# Substitutions in a nanobody against a DUF2258 protein

Target, a DUF2258 domain-containing protein from unclassified Candidatus Hadarchaeia: MDITEFIGRSVNAPKFLGTLERQGWFVSYTILLAEKHVEDPEGKRIVVAVVLLGDYLWNIQTIRFEEVVYGAERTRRKKLENPPPEIAEKILEEIKHAFERAKELPDHIKKRLEEFKAQTATEAGSF

Starting nanobody: DVQLQASGGGSVQAGGSLRLSCVASQNIDDFRGMGWYRQVPGSQRERVALILLDREIYAGSVEGRFTISRDNAKNSIYLQMNNLKPEDSAVYYCRAFGFGEYWGQGTQVTVSS

This is the structural model for those sequences.
């Protein structure tokens, strides 16, 4: 499963985020963001998975991984380009599960998608 | 404890510009997002502009006129407001999102015809 298969796709945001929350993700319904902390199997670091939805189209805009870095003065989060494969695979399975449960869109999101598609086609012709 | 200090509000005539500033008491790299909300009396606070995970998000009513930016070295975000309209008059609030959600004190923006 490739992360890019989800990017740009709209979901029923309350259902999607609620499903992730039941799977142990921390969720902010205010900014439509979910994150989960997973310990590396070797115990050397904590990996953070982050999902962000857009608030107009409820589209998946970001799926990224970070690592927690412990410094002398404070803890930081750094973007992780190559997460451990077993963590990435498990995280993507959880995202896929939430997506499948939330892929039926409410009418107001369907309408916004149609309006956006029509507007984008017109503006592309105006380049 | 997170403290956010907003400043830069004031009175201008329509078509004018203002620049709002928000200084955080901690490194803003620790937040998932920061941004600006505004409120007119009798209404809920509405989102104006937000930086989330390096993405800039604007309300449709301000897109093209307002620009959000951040300066990590100064633990600050800014809102450059150009071509101001009377309907932009409001109390503007800075907000930050981490594991918690935090609000700054409001700063009044008044745009006269």
């Amino acid at each position: 499963m490739d992360i890019t298969e989800f990017i740009g796709r709209s979901v029923n945001a309350p259902k999607f985020l609620g499903t992730l929350e039941r799977q142990g993700w921390f969720v902010s319904y205010t900014i439509l963001l979910a994150e989960k902390h997973v310990e590396d199997p070797e115990g050397k670091r904590i990996v953070v998975a982050v999902v962000l939805l857009g608030d107009y189209l409820w589209n998946i805009q970001t799926i990224r991984f970070e690592e927690v870095v412990y410094g002398a003065e404070r803890t930081r989060r750094k973007k992780l380009e190559n997460p451990p494969p077993e963590i990435a695979e498990k995280i993507l399975e959880e995202i896929k599960h939430a997506f499948e449960r939330a892929k039926e869109l409410p009418d107001h999101i369907k309408k916004r998608l149609e309006e956006f598609k029509a507007q984008t086609a017109t503006e592309a012709g105006s380049f | 404890d997170v403290q956010l200090q907003a400043s830069g509000g004031g009175s201008v005539q329509a078509g004018g510009s203002l620049r709002l500033s928000c200084v955080a008491s901690q490194n803003i790299d620790d937040f998932r997002g920061m941004g600006w909300y505004r409120q007119v009396p009798g209404s809920q606070r509405e989102r104006v502009a937000l930086i989330l995970l390096d993405r800039e998000i604007y309300a449709g009513s301000v897109e093209g006129r307002f620009t959000i930016s951040r300066d990590n070295a100064k633990n600050s975000i800014y809102l450059q407001m150009n071509n101001l309209k009377p309907e932009d008059s409001a109390v503007y609030y800075c907000r930050a999102f981490g594991f918690g959600e935090y609000w700054g004190q409001g700063t009044q923006v008044t745009v006269s015809s």

The site lay mostly on target strands, with loop residues T30, I31, D55 and R74 alongside. It mixed hydrophobic side chains (F26, I31, L33, V50, L52) with charged ones (E35, R64, E66, R77). Numbering runs sequentially along each chain and follows no antibody scheme.

All structures, and all verdicts on whether binding rose, fell or held, came from computation rather than measurement. Each design added one nanobody substitution to the baseline, the best design up to that point.

## L to F at position 52

Binder L52, in CDR2, packed against target I31 and L52. The predicted effect of F on binding was a large reduction. No reliable pose emerged, perhaps because a rigid ring did not fit where leucine had.

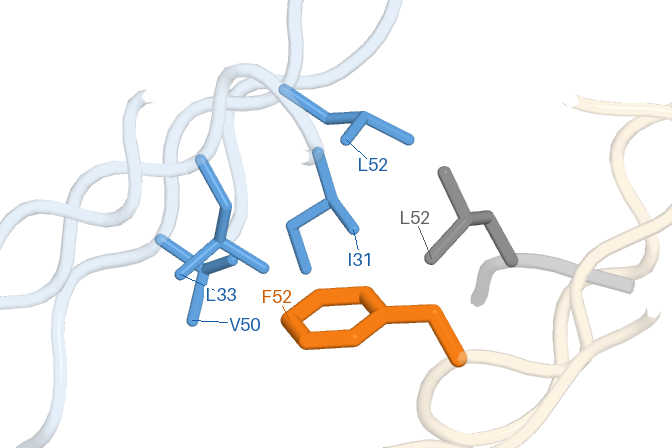
L to F at position 52 near target I31, L33, V50 and L52, with the old side chain gray, the new one orange and target residues blue. Here and below, any dashes link polar atoms that lie close in one sampled model; the text follows the consensus of the predictions, so the two can differ.

## R to L at position 95

Binder R95, in CDR3, only grazed target T30. With L in its place, predicted binding improved, and this design became the baseline.

L95 lightly touched target T30 and I31. Binder Y37 and R47 gained hydrogen bonds to the backbone of those two residues, respectively, although some packing was lost elsewhere. Removing a long, charged side chain may have let the framework settle against this loop.

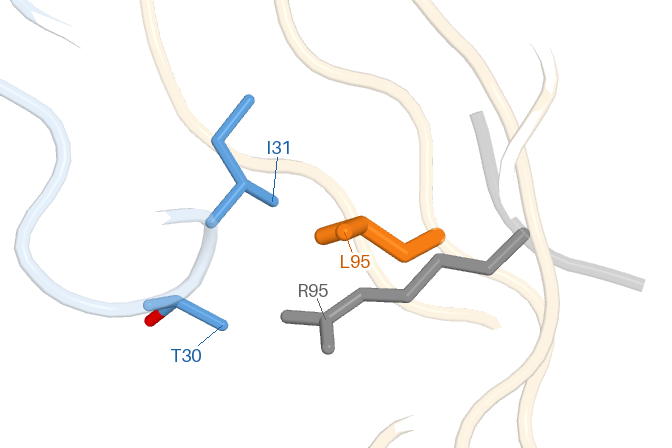
R to L at position 95, with target T30 and I31.

## L to R at position 50

Binder L50, in CDR2, lay against target I31. The R variant was classed as severely compromised in predicted affinity. It had no dependable pose; burying a charge against a hydrophobic residue was the likely problem.

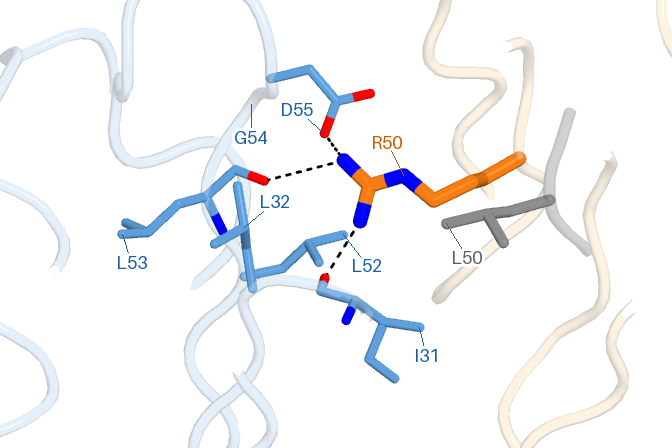
L to R at position 50, with target I31, L32, L52 and D55.

## L to I at position 53

Binder L53, in CDR2, packed against target V50, L52, T62 and R64. Predicted affinity for the I variant fell sharply.

I53 only brushed target R64, and binder R55 lost its hydrogen bond to target T62. Isoleucine is as hydrophobic as leucine but branches nearer the backbone, so shape probably mattered.

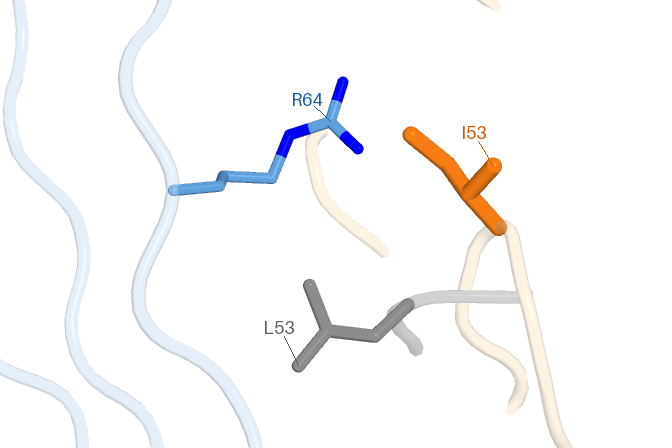
L to I at position 53 near target R64, with the old binder overlaid on the new pose.

## L to I at position 52

In the baseline, binder L52 touched target I31, L33 and L52. The computed effect of I was roughly neutral, and leucine stayed. I52 kept the contacts with target L33 and L52, suggesting that a similar aliphatic side chain sufficed here.

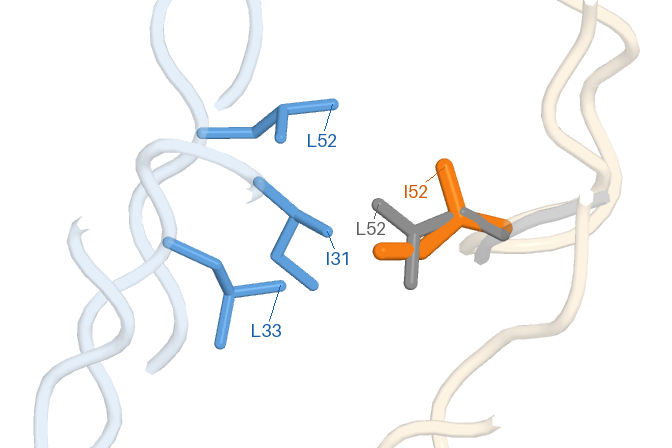
L to I at position 52, with target I31, L33 and L52.

## L to V at position 53

Valine replaced the binder leucine resting on target V50, L52, T62 and R64. Binding was predicted to weaken. V53 hardly reached target R64, and binder Y37 lost its hold on target T30. Valine was probably too short to fill leucine's place.

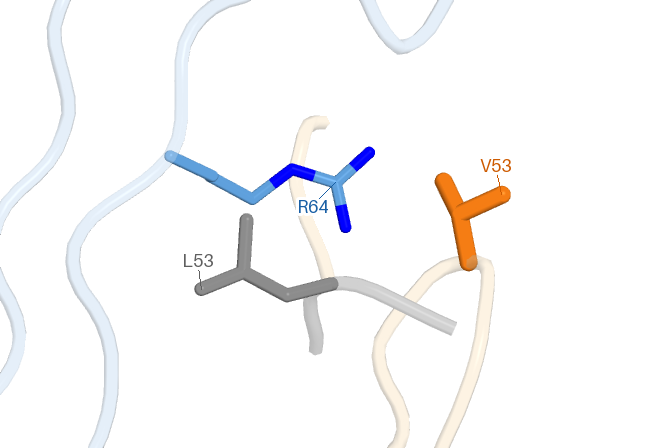
L to V at position 53 near target R64, with the old binder overlaid on the new pose.

## R to H at position 55

Binder R55, in CDR2, hydrogen-bonded to target T62. The H variant fell into a much weaker class of predicted affinity.

H55 scarcely touched target T62, and neighboring binder D54 lost its salt bridge to target R64. Arginine's reach may have helped position this stretch of the loop.

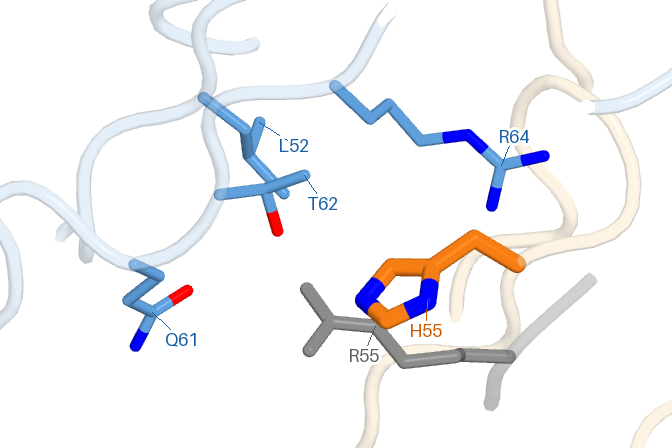
R to H at position 55, with target Q61, T62 and R64.

## E to Y at position 101

Binder E101, in CDR3, hydrogen-bonded to target S28 and T30. Predicted affinity dropped steeply with Y. No trustworthy pose was found, but a bulky ring plausibly could not stand in for a carboxylate between these hydroxyl-bearing residues.

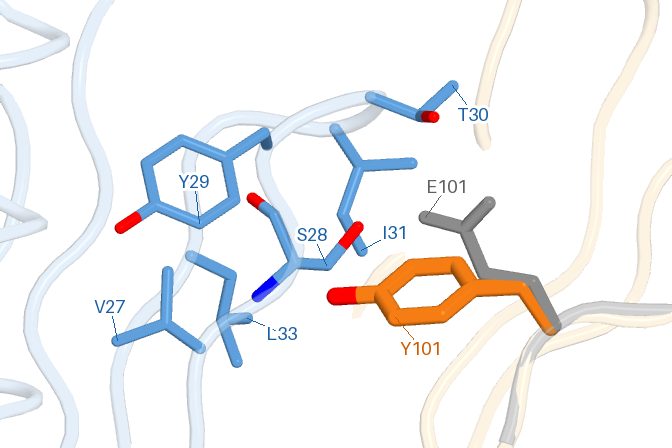
E to Y at position 101 near target S28 and T30, with the variant overlaid on the earlier design's pose.

## F to D at position 97

Binder F97, in CDR3, covered target F26, S28, I31 and L33. The modelled effect of D was a large loss of binding.

D97 hydrogen-bonded to target S28 and still touched I31, but no longer packed on F26 or L33. The new bond probably could not repay the cost of putting a small, charged group on a hydrophobic patch.

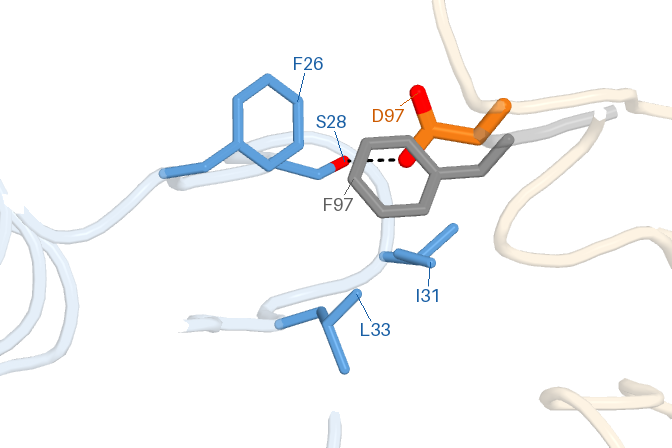
F to D at position 97, with target F26, S28, I31 and L33.

## L to Q at position 53

Glutamine took the place of binder L53, which contacted target V50, L52, T62 and R64. Binding would probably be compromised, according to the prediction. The pose shifted, leaving Q53 in faint contact with target R64 and R77. A polar amide apparently could not reproduce leucine's packing.

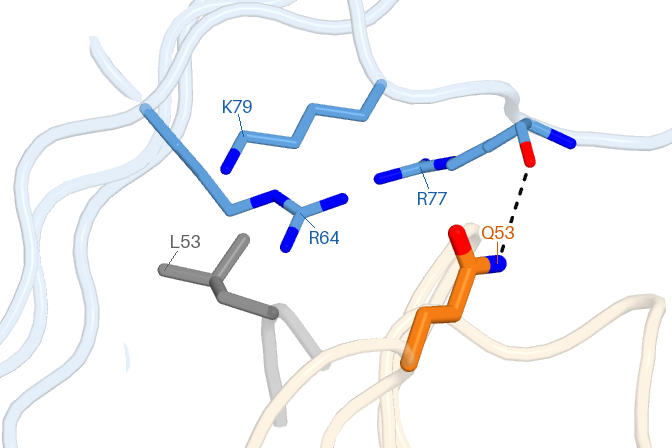
L to Q at position 53 near target R64, R77 and K79, with the old binder overlaid on the new pose.

## L to H at position 53

The same binder leucine, set against target V50, L52, T62 and R64, became histidine. Predicted affinity was classed as far lower. H53 packed on target R77 instead, and binder L52 came away from target L52. The position seemed to need leucine's particular shape as well as its hydrophobicity.

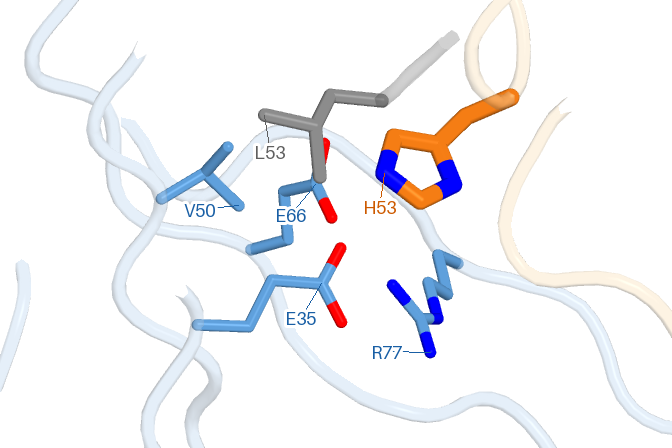
L to H at position 53 near target V50, E66 and R77, with the old binder overlaid on the new pose.

## L to Y at position 52

Tyrosine replaced binder L52, which sat on target I31, L33 and L52. Predicted affinity went down by a wide margin.

Y52 packed against target L33 and V50 and hydrogen-bonded to E35, but binder Y37 lost target T30 and binder L50 lost target I31. Fitting the ring seemed to disturb its neighbors, consistent with the phenylalanine result.

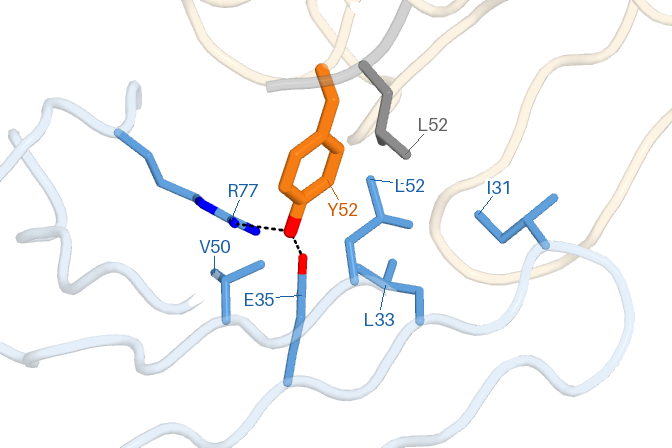
L to Y at position 52, with target I31, L33, E35, V50 and L52.

## R to S at position 32

Binder R32, in CDR1, formed salt bridges with target E35 and E66 and packed against the like-charged target R77. The predicted effect of S was an improvement, and it joined L95 in the baseline.

The pose shifted. S32 hydrogen-bonded to target R64 and E66, while binder D30 gained a backbone hydrogen bond with target R77. Relief of crowding and repulsion near R77 may have outweighed the lost salt bridges.

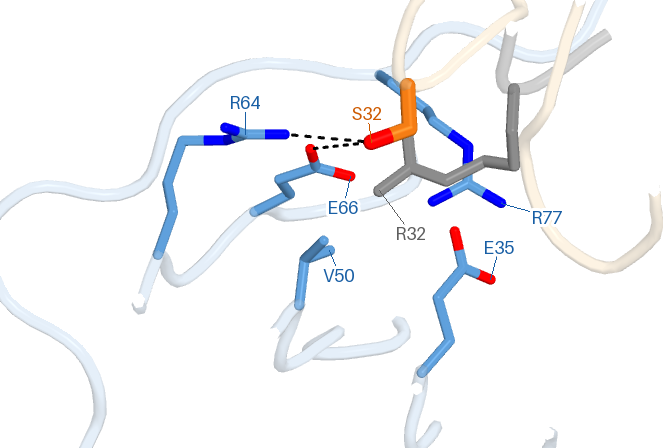
R to S at position 32, with target E35, R64, E66 and R77.

## E to Y at position 101, with S32 present

In the shifted pose, binder E101 hydrogen-bonded to target S28. With Y, binding was again predicted to be badly impaired. Y101 packed against S28 without that bond, suggesting that contact alone could not replace the polar interaction.

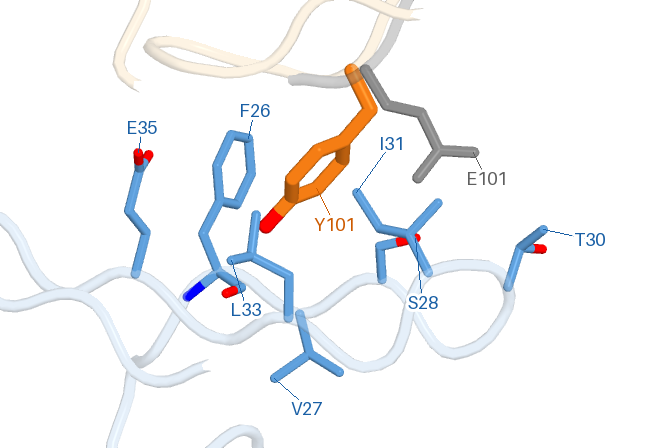
E to Y at position 101, with target S28, T30 and I31.

## L to M at position 52

Binder L52 now only skimmed target T62 and R64. The predicted affinity class for M was essentially unaltered, so leucine remained. M52 packed against target R64, and its flexible, nonpolar chain was probably easy to accommodate.

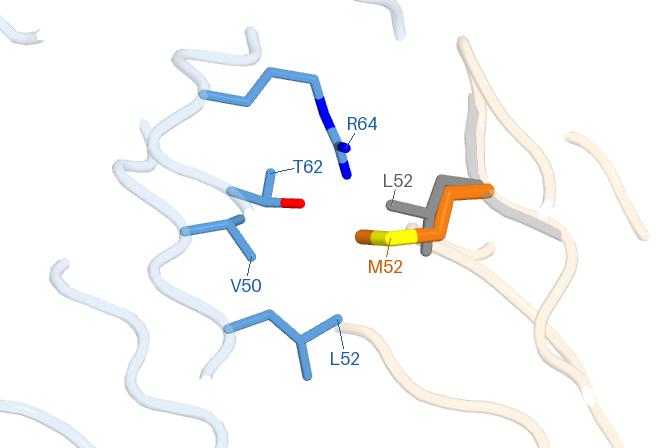
L to M at position 52, with target T62 and R64.

## F to K at position 99

Binder F99, in CDR3, packed on target H37 and made a backbone hydrogen bond with target E35. Predicted affinity rose with K, which was carried forward alongside L95 and S32.

K99 kept both interactions and added packing on target F26. In CDR1, binder N27, D29 and D30 gained hydrogen bonds with target T75 or R77, while binder S32 lost those to target R64 and E66. Lysine's charge may have suited the surroundings of target E35, but no salt bridge appeared, so the cause was uncertain.

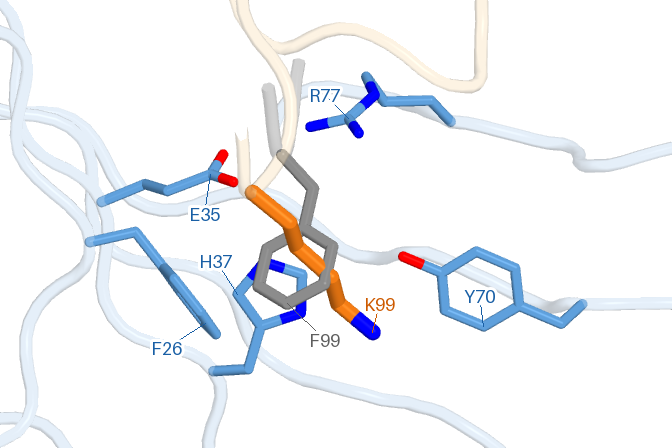
F to K at position 99, with target F26, E35 and H37.

## L to S at position 52

In this baseline, binder L52 packed against target T62 and R64. The computed effect of S was a reduction in binding. S52 made only marginal contact with target R64, and the newly gained CDR1 hydrogen bonds disappeared. Serine was probably too small to support the pose.

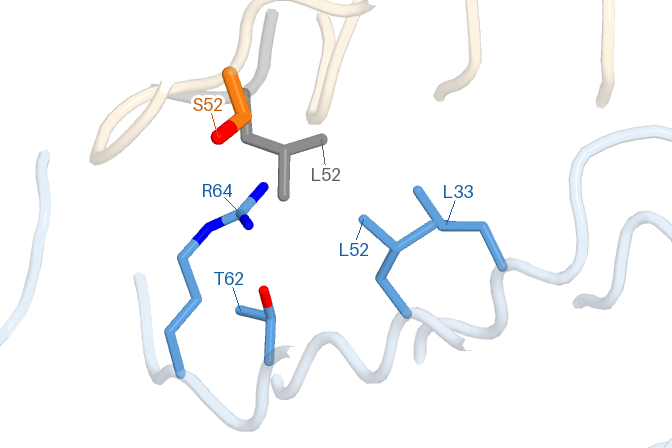
L to S at position 52, with target T62 and R64.

## S to N at position 32

Binder S32 now hydrogen-bonded to target E35. With N, predicted binding was about the same, and serine was kept. N32 bonded to target E66 instead, amid mixed gains and losses nearby. Either small, neutral polar residue seemed able to find a partner.

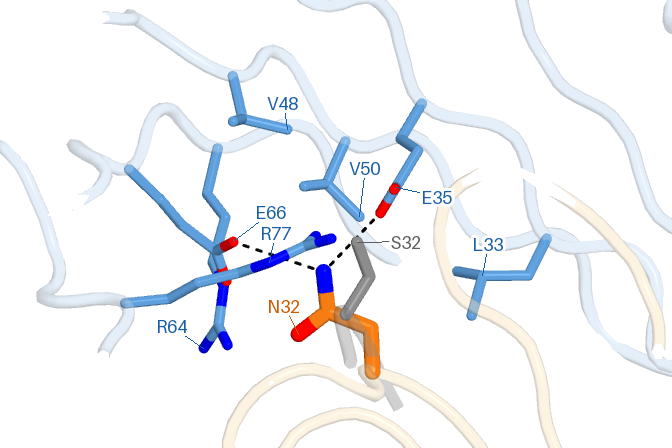
S to N at position 32, with target E35, E66 and R77.

## The final design and what the target favored

The best design combined R to L at position 95, R to S at position 32 and F to K at position 99. It had a confidently modelled interface and was predicted to bind far better than the start.

Final nanobody: DVQLQASGGGSVQAGGSLRLSCVASQNIDDFSGMGWYRQVPGSQRERVALILLDREIYAGSVEGRFTISRDNAKNSIYLQMNNLKPEDSAVYYCLAFGKGEYWGQGTQVTVSS

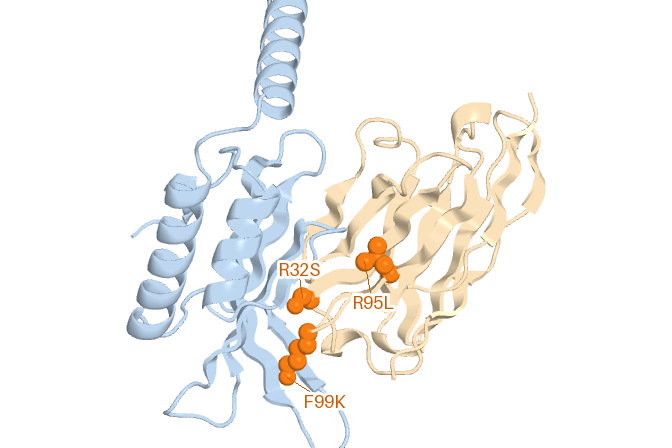
The final complex, with the target pale blue, the binder pale orange and the substituted side chains as orange spheres.

The predictions favored hydrophobic cover around target I31, supplied by binder F97 and L95 together with framework Y37 and W103. F97 also spanned target F26 and L33. In CDR2 they favored leucine at 50 and 53, although L53 ended up against target E66 and R77 to K79. Position 52 suited a medium-sized, nonaromatic hydrophobic residue.

The favored polar partners were binder E101 for target S28, binder R55 for target Q61 and T62, a small neutral residue at 32 and lysine at 99. Binder R47 and D54 supplied salt bridges, to target D55 and to target R64 and K79 respectively, but were never varied.

The predictions argued against arginine at 32, 50 or 95, aspartate at 97, rings or serine at 52, histidine at 55, tyrosine at 101, and every replacement tried at 53, even isoleucine.